# A nanobody against a Chryseobacterium F5/8 type C domain

## The starting interface

The starting design was a 117-residue nanobody (VHH) modelled against strands and an adjoining loop of an F5/8 type C domain from Chryseobacterium. All structures and outcomes described here are computed predictions, untested by experiment.

Target sequence: MDAQNHSQHMEPLRGTEDHTPISQETIASPIIKADRIFDFSTKVEITPQNPGDKIYYMTLDAGDVNKKKKFAVYKKPFTISKTTQVQAYTERKREKSSVVTANFNRRPNYWEVTTLSKVNPQYIATGKFALIDGIRGDIDWKKGDWQGYLGQNFETVIDFQSPLQITQITSTYLQDNKSLILMPKKVEYYASMNAKDYFLLDTIENDIDPKDEKVQTKDFTTEVLPTEARYLKVKAYYVGKLPGWHQKTGGETYIFVDEISVK

Starting nanobody: QLQLVESGGGLVQAGGSLRLSCTASGSYNQMGWFRQGPGKEREFVAYIILTSGYIYYADSVKGRFTISRDNAKNTLYLQMNSLKSEDTAVYYCAAVGRDDSKRNTVWGKGTRVTVSS

Structure prediction before any mutation:
Amino acid sequence: MDAQNHSQHMEPLRGTEDHTPISQETIASPIIKADRIFDFSTKVEITPQNPGDKIYYMTLDAGDVNKKKKFAVYKKPFTISKTTQVQAYTERKREKSSVVTANFNRRPNYWEVTTLSKVNPQYIATGKFALIDGIRGDIDWKKGDWQGYLGQNFETVIDFQSPLQITQITSTYLQDNKSLILMPKKVEYYASMNAKDYFLLDTIENDIDPKDEKVQTKDFTTEVLPTEARYLKVKAYYVGKLPGWHQKTGGETYIFVDEISVK
Amino acid sequence: QLQLVESGGGLVQAGGSLRLSCTASGSYNQMGWFRQGPGKEREFVAYIILTSGYIYYADSVKGRFTISRDNAKNTLYLQMNSLKSEDTAVYYCAAVGRDDSKRNTVWGKGTRVTVSS
Repeated sequence: MDAQNHSQHMEPLRGTEDHTPISQETIASPIIKADRIFDFSTKVEITPQNPGDKIYYMTLDAGDVNKKKKFAVYKKPFTISKTTQVQAYTERKREKSSVVTANFNRRPNYWEVTTLSKVNPQYIATGKFALIDGIRGDIDWKKGDWQGYLGQNFETVIDFQSPLQITQITSTYLQDNKSLILMPKKVEYYASMNAKDYFLLDTIENDIDPKDEKVQTKDFTTEVLPTEARYLKVKAYYVGKLPGWHQKTGGETYIFVDEISVK
Repeated sequence: QLQLVESGGGLVQAGGSLRLSCTASGSYNQMGWFRQGPGKEREFVAYIILTSGYIYYADSVKGRFTISRDNAKNTLYLQMNSLKSEDTAVYYCAAVGRDDSKRNTVWGKGTRVTVSS
């Protein structure tokens, strides 16, 4: 069973390495660097915090279930192509650091995304695959989990690479009225087998009051009869320029989109 | 609550014709026909999306099967022409309800079509 550890909760604290020691000086753990989420492969580099310390490491992935693994000497960067946990420690003479653990995840699907709209460079999240990466955006949009589209409709196509049967589609949007972020006025979902002949599956109208100053998200979800499709098009329609009731009336508005999911 | 009642199944010779009916008890956004042949999984036949007016047919039935509606009776028809033995199946009507709070797929009980050579 592949169990992912979230190493983001286990950060080394700088204050434990150089203050008046209760525990005579512990050796600093190494730093493990790679792409946290990767499509095909990523290069893992492990560096000591103190030059010259030896690094020992091991990797664990789904193929290592029920295997006992041993730490090996790290000599040079290496590539991983599966969701992998990397563990490492440093050694100086006979002393060893604490083991640090880092988890690196291969993106769980091979779908391709082609966005026909131009994302605002400030709000690109993790790039073109952010829409299908399974990472839900926080209501605090400044954390960077959302894609923002200024003054235009949002339009994207997902290529599943092979036909799928679809029964439900969801896309998720943000409203932060004071930040010029409004819900789309409607969202349309289209299916295709060939990326040429698209047919409309459903249209979902917005029911969130654009005057509502509550920062909130909305799932635009449709259920459809079982539909075979290779390509899914999502089109969200922006509301246009800010209405007269807004203190910045006449300004452009954003669509902020987080995730598109299919069942 | 949306309910679907199919009718019109029966025995027909190859090359013949049959018309299936599905009457809905309420409003729907999509409605159509699926079928399940002996030893097979249920497969798409044809459906209509009311909001756009699009009608979609499986490749295996294009040109032979036609969907039509009678709005006064809230009934969807499947006209099946040039029937083949491969069309032998239980035919199910299915619909997605229009009510916004919950859009649920509803299935009929099915009506049997047997095409004899």

Residues are numbered sequentially along each chain, not by an antibody scheme.

The site comprised two stretches of the target. Along the first, Phe199 to Asp202, the binder's Ile49, Ser52, Tyr54 and Tyr56 covered Phe199, Leu200 and Leu201, while its Arg103 formed a salt bridge with Asp202. Along the second, Thr222 to Pro226, the binder's Gln30, Phe34, Tyr47 and Val96 surrounded Leu225, and its Phe34 and Trp107 met Pro226. Binder Gln30 linked the stretches through hydrogen bonds to the backbone of Leu201 and Leu225, and binder Tyr47 hydrogen-bonded to target Thr227.

## Around target Glu223 and Asp202

Round 1 swapped binder Val96 to Ile. The valine lay against target Glu223, Val224 and Leu225. The variant was predicted to bind more weakly than the starting design, which remained the parent. Ile96 touched the same residues, but the nanobody shifted and its Glu41 gained a hydrogen bond to target Asn103. The extra methyl group may have been hard to accommodate in the original orientation.

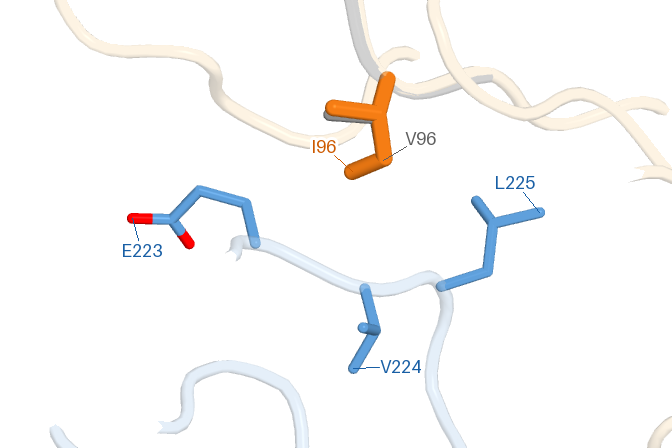
Val96 to Ile beside target Glu223, Val224 and Leu225, with the parent overlaid on the new pose, the old side chain in gray, the new in orange and target residues in blue. Throughout, dashed lines are the polar contacts of just the one model drawn; the text goes by what most predictions agree on, which may be fewer bonds.

Round 2 combined Asp100 to Pro with Asn104 to Asp in the binder. Asp100 had no consistent target contact, and Asn104 only grazed target Glu223. The pair was inferior by the score and was dropped. Neither new residue engaged the target steadily, and the binder moved. Proline may have constrained the loop, or Asp104 may have been repelled by the acidic Glu223.

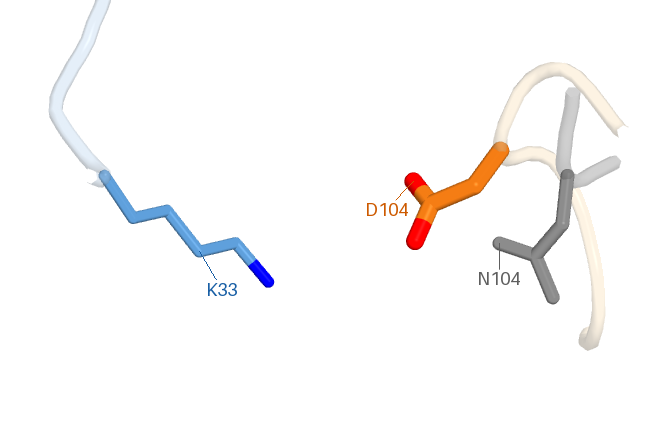
Asn104 to Asp, with target Lys33 drawn and the parent overlaid on the new pose.

In round 3, the binder swaps were Asn29 to Lys and Thr51 to Ser. Asn29 had just reached target Asp202, whereas Thr51 had no regular partner. This design was predicted to bind more tightly and became the parent. Lys29 formed a salt bridge with target Asp202 and hydrogen bonds to Thr222 and the backbone of Glu223, while Ser51 made no steady contact. The pose shifted, separating binder Ser52 from target Leu200 and breaking binder Arg103's salt bridge. A long, positive side chain reaching an acidic patch is the likelier explanation, although neither swap was tested alone.

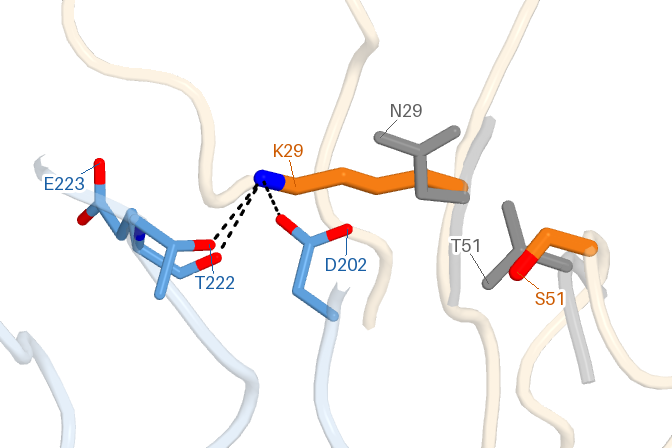
Asn29 to Lys and Thr51 to Ser, with target Asp202, Thr222 and Glu223.

## The target loop at Leu225 and Pro226

Round 4 changed binder Ala94 to Ile, at a position in marginal contact with target Leu225. Predicted binding was much weaker, and the alanine was kept. Ile94 rested against Leu225, and binder Tyr47 and Ile49 gained contacts with target Pro226 and Phe199, respectively. However, binder Phe34 lost Leu225, Tyr56 lost Phe199, and Gln30 lost its bond to the Leu201 backbone. The larger side chain probably made its contact by displacing established ones.

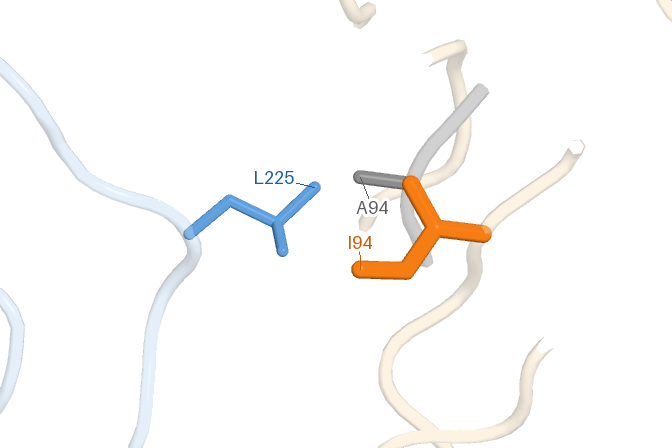
Ala94 to Ile next to target Leu225.

Round 5 paired Tyr28 to Thr with Thr105 to Phe. Binder Tyr28 had no lasting target contact, while binder Thr105 hydrogen-bonded to target Glu223. The result was superior by the score, and both swaps were carried forward. Thr28 stayed out of the interface, and Phe105 lay against target Leu225 and Pro226. Elsewhere, binder Tyr47 gave up target Thr227 and, along with Tyr54, hydrogen-bonded to the backbone of target Leu200, a residue that binder Ile49 now also touched. The gain could reflect an aromatic ring covering the nonpolar loop, the new bonds at Leu200, or both; it could not be assigned to one swap.

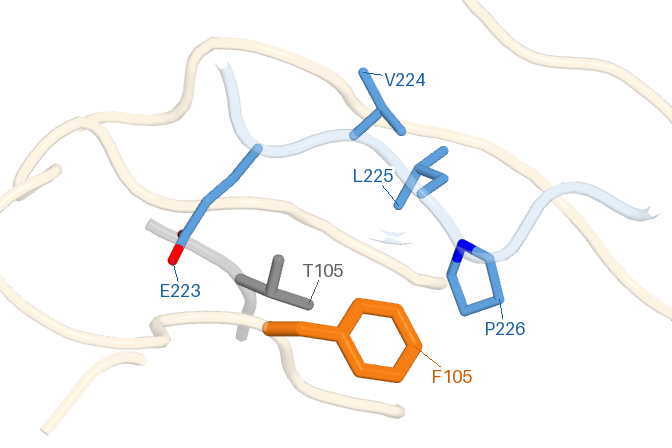
Thr105 to Phe with target Glu223, Val224, Leu225 and Pro226.

## Along target Thr222 to Leu225

Round 6 introduced Ala95 to Ile and Arg103 to His in the binder. The old residues lightly brushed target Leu225 and Glu223, respectively. The variant was far inferior by the score and was discarded. His103 lay against Glu223 and hydrogen-bonded to it through both backbone and side chain, while Ile95 remained peripheral. Binder Tyr47 and Tyr54 lost their bonds to target Leu200. That loss, or crowding by Ile95 within the nanobody, may have outweighed the local gain.

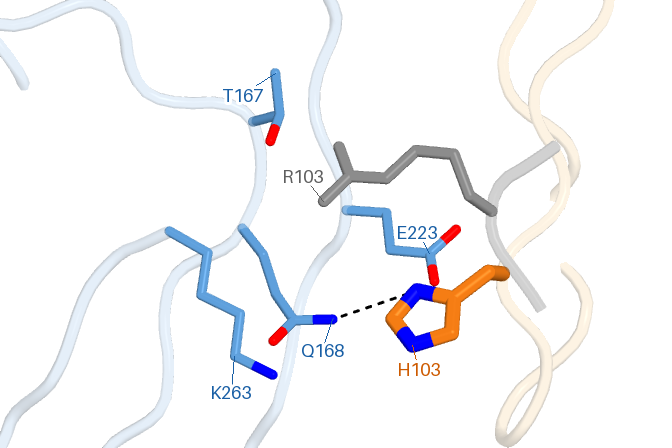
Arg103 to His with target Thr167, Gln168, Glu223 and Lys263.

Round 7 tested binder Lys29 to Thr together with Arg103 to Tyr. In this parent, Lys29 hydrogen-bonded to target Thr222 and the Glu223 backbone and leaned on Glu223, which binder Arg103 scarcely reached. The design was predicted to bind much more weakly, so the parent stood. It could not be placed reliably on the target, leaving its contacts unknown. Threonine may be too short to replace lysine, though the tyrosine could also have contributed.

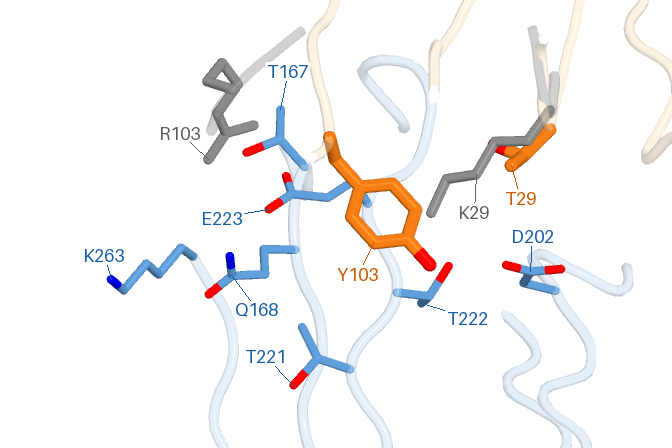
Lys29 to Thr and Arg103 to Tyr, with target residues including Asp202, Thr222 and Glu223.

In round 8, the only swap was binder Met31 to Ile. The methionine sat at the fringe of target Leu225. By the score, the variant was far inferior, and it was not retained. Ile31 was equally peripheral, yet binder Tyr47 and Tyr54 lost their bonds to target Leu200, binder Ile49 left that residue, and Tyr47 returned to target Thr227. Position 31 may support the binding surface from within, where a rigid, branched side chain could fit less well than flexible methionine.

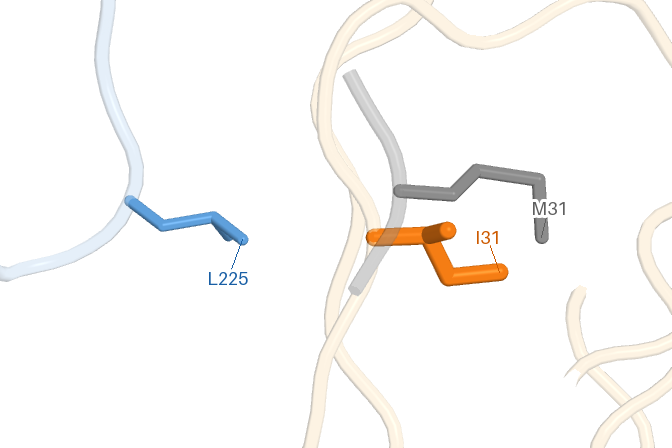
Met31 to Ile near target Leu225.

## Across both target stretches

Round 9 combined binder Tyr54 to Ile with Ala94 to Leu. Tyr54 lay on target Leu200 and hydrogen-bonded to its backbone, while Ala94 skimmed Leu225. Binding was predicted to be much weaker, and neither swap was kept. No dependable binding geometry emerged. Isoleucine lacks tyrosine's hydroxyl, and leucine again added bulk at position 94, so either could have been responsible.

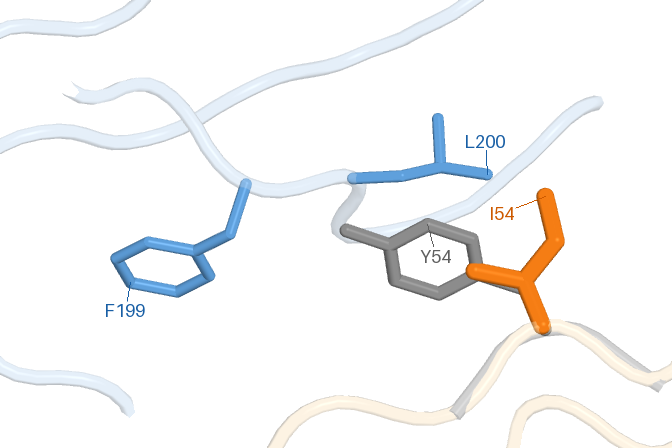
Tyr54 to Ile with target Phe199 and Leu200, the variant overlaid on the parent's pose.

Round 10 brought Lys29 to Gln and Ala95 to Met into the binder. Lys29 engaged target Thr222 and Glu223, and Ala95 had only a glancing contact with Leu225. The pair proved far inferior by the score and was set aside. Its placement was too uncertain for contacts to be read. Loss of the positive charge at position 29 would be consistent with round 7, and crowding at position 95 with round 6.

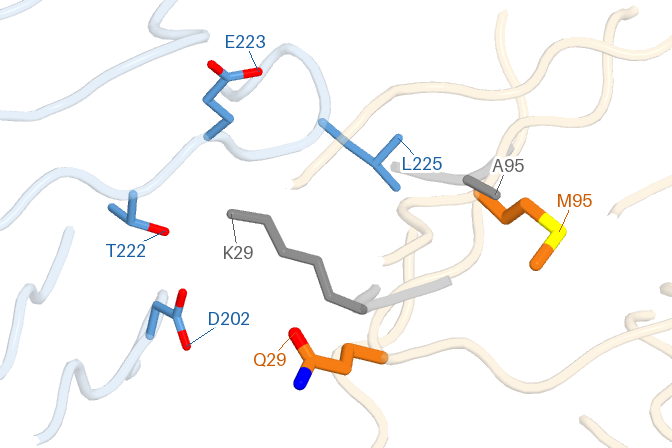
Lys29 to Gln and Ala95 to Met, with target Asp202, Thr222, Glu223 and Leu225.

Round 11 swapped binder Tyr56 to Met and Val96 to Met. The tyrosine rested on target Phe199, and the valine on Glu223, Val224 and Leu225. This variant was predicted to bind far more weakly, leaving the parent unchanged. The modelling did not settle on a trustworthy complex. Flexible methionines may have been poor substitutes for a flat ring and a compact valine, but their effects could not be separated.

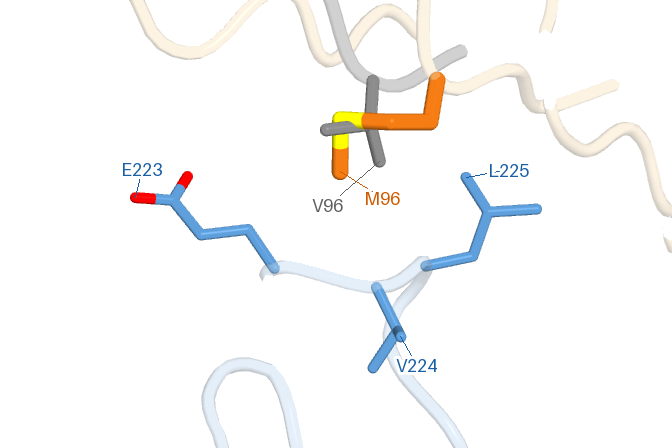
Val96 to Met beside target Glu223, Val224 and Leu225.

Round 12 repeated binder Met31 to Ile, now with Phe105 to Val. Met31 hardly reached target Leu225, whereas Phe105 covered both Leu225 and Pro226. The design was inferior by the score and was not adopted. Ile31 stayed marginal, and Val105 touched only Leu225. Binder Tyr47 and Tyr54 again lost their hold on target Leu200, while Tyr47 regained target Thr227, binder Ile49 met Phe199, and binder Arg103 paired with Asp202. The setback was smaller than with Met31 to Ile alone, so it gave no evidence that valine at position 105 was itself harmful.

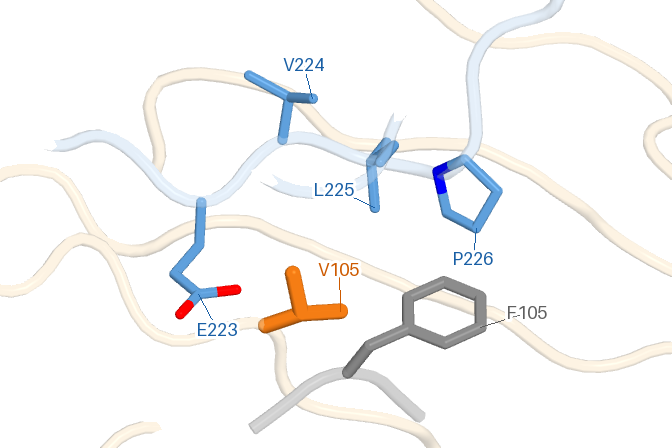
Phe105 to Val with target Glu223, Val224, Leu225 and Pro226.

## The target strand from Phe199 to Leu201

Round 13 changed binder Tyr54 to Arg. The tyrosine contacted target Leu200 and hydrogen-bonded to its backbone. The variant was predicted to bind much more weakly, and Tyr54 stayed. No reliable pose was obtained. Since this swap came alone, it suggested that a flexible, charged side chain poorly replaces a ring and hydroxyl on this nonpolar strand.

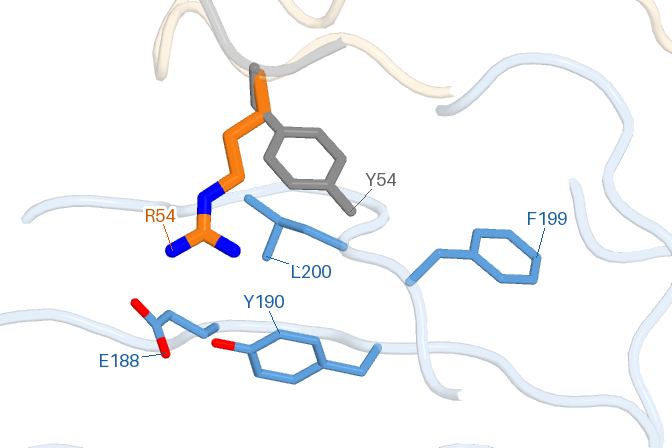
Tyr54 to Arg with target Glu188, Tyr190, Phe199 and Leu200, the variant overlaid on the parent's pose.

Round 14 changed binder Ile49 to Leu. The isoleucine sat against target Leu200 and Leu201. The variant was predicted to bind more tightly and replaced the parent. Leu49 touched the same residues, while binder Gln30 lost its Leu201 hydrogen bond and Val224 contact, and binder Tyr47 left Leu225. These contacts do not explain the gain, though leucine's different branching may fit the strand better.

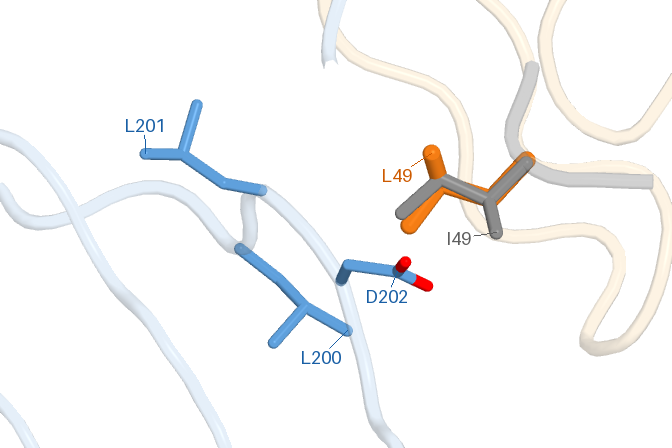
Ile49 to Leu beside target Leu200, Leu201 and Asp202.

## The whole interface

The round 14 design was the best overall, carrying Tyr28 to Thr, Asn29 to Lys, Ile49 to Leu, Thr51 to Ser and Thr105 to Phe. It was far superior to the start by the score, and its interface was predicted with confidence.

Final nanobody: QLQLVESGGGLVQAGGSLRLSCTASGSTKQMGWFRQGPGKEREFVAYILLSSGYIYYADSVKGRFTISRDNAKNTLYLQMNSLKSEDTAVYYCAAVGRDDSKRNFVWGKGTRVTVSS

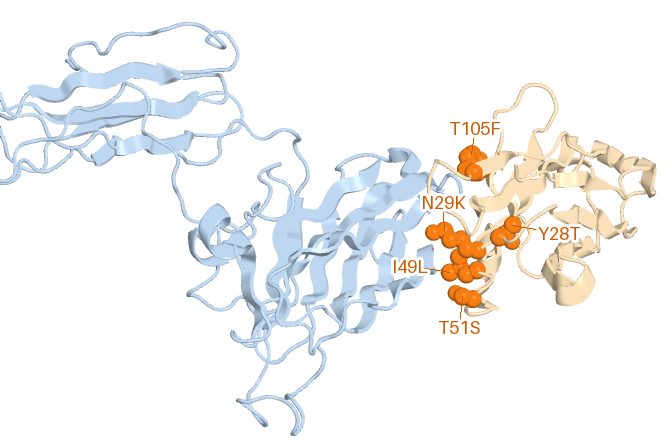
The final complex, with the target in pale blue, the binder in pale orange and side chains that differ from the start as orange spheres.

The predictions favored a binder that covers both nonpolar patches and reaches the nearby acidic residue. On target Phe199 to Leu201, this meant leucine at binder position 49 and tyrosines at 47, 54 and 56, with Tyr47 and Tyr54 bonding to the Leu200 backbone. Around target Leu225 and Pro226, it meant aromatic residues at binder positions 34 and 107, a compact valine at 96, a backbone-bonding glutamine at 30 and probably a nonpolar residue at 105. Binder Lys29 supplied the length and charge to reach target Asp202, Thr222 and Glu223.

The predictions disfavored larger side chains at binder positions 94 and 96, isoleucine at 31 and arginine at 54. Designs that enlarged Ala95 or replaced Lys29 or Tyr56 also fared poorly, though those swaps were tested only in pairs. New local contacts did not compensate in variants that lost the tyrosine hydrogen bonds to target Leu200.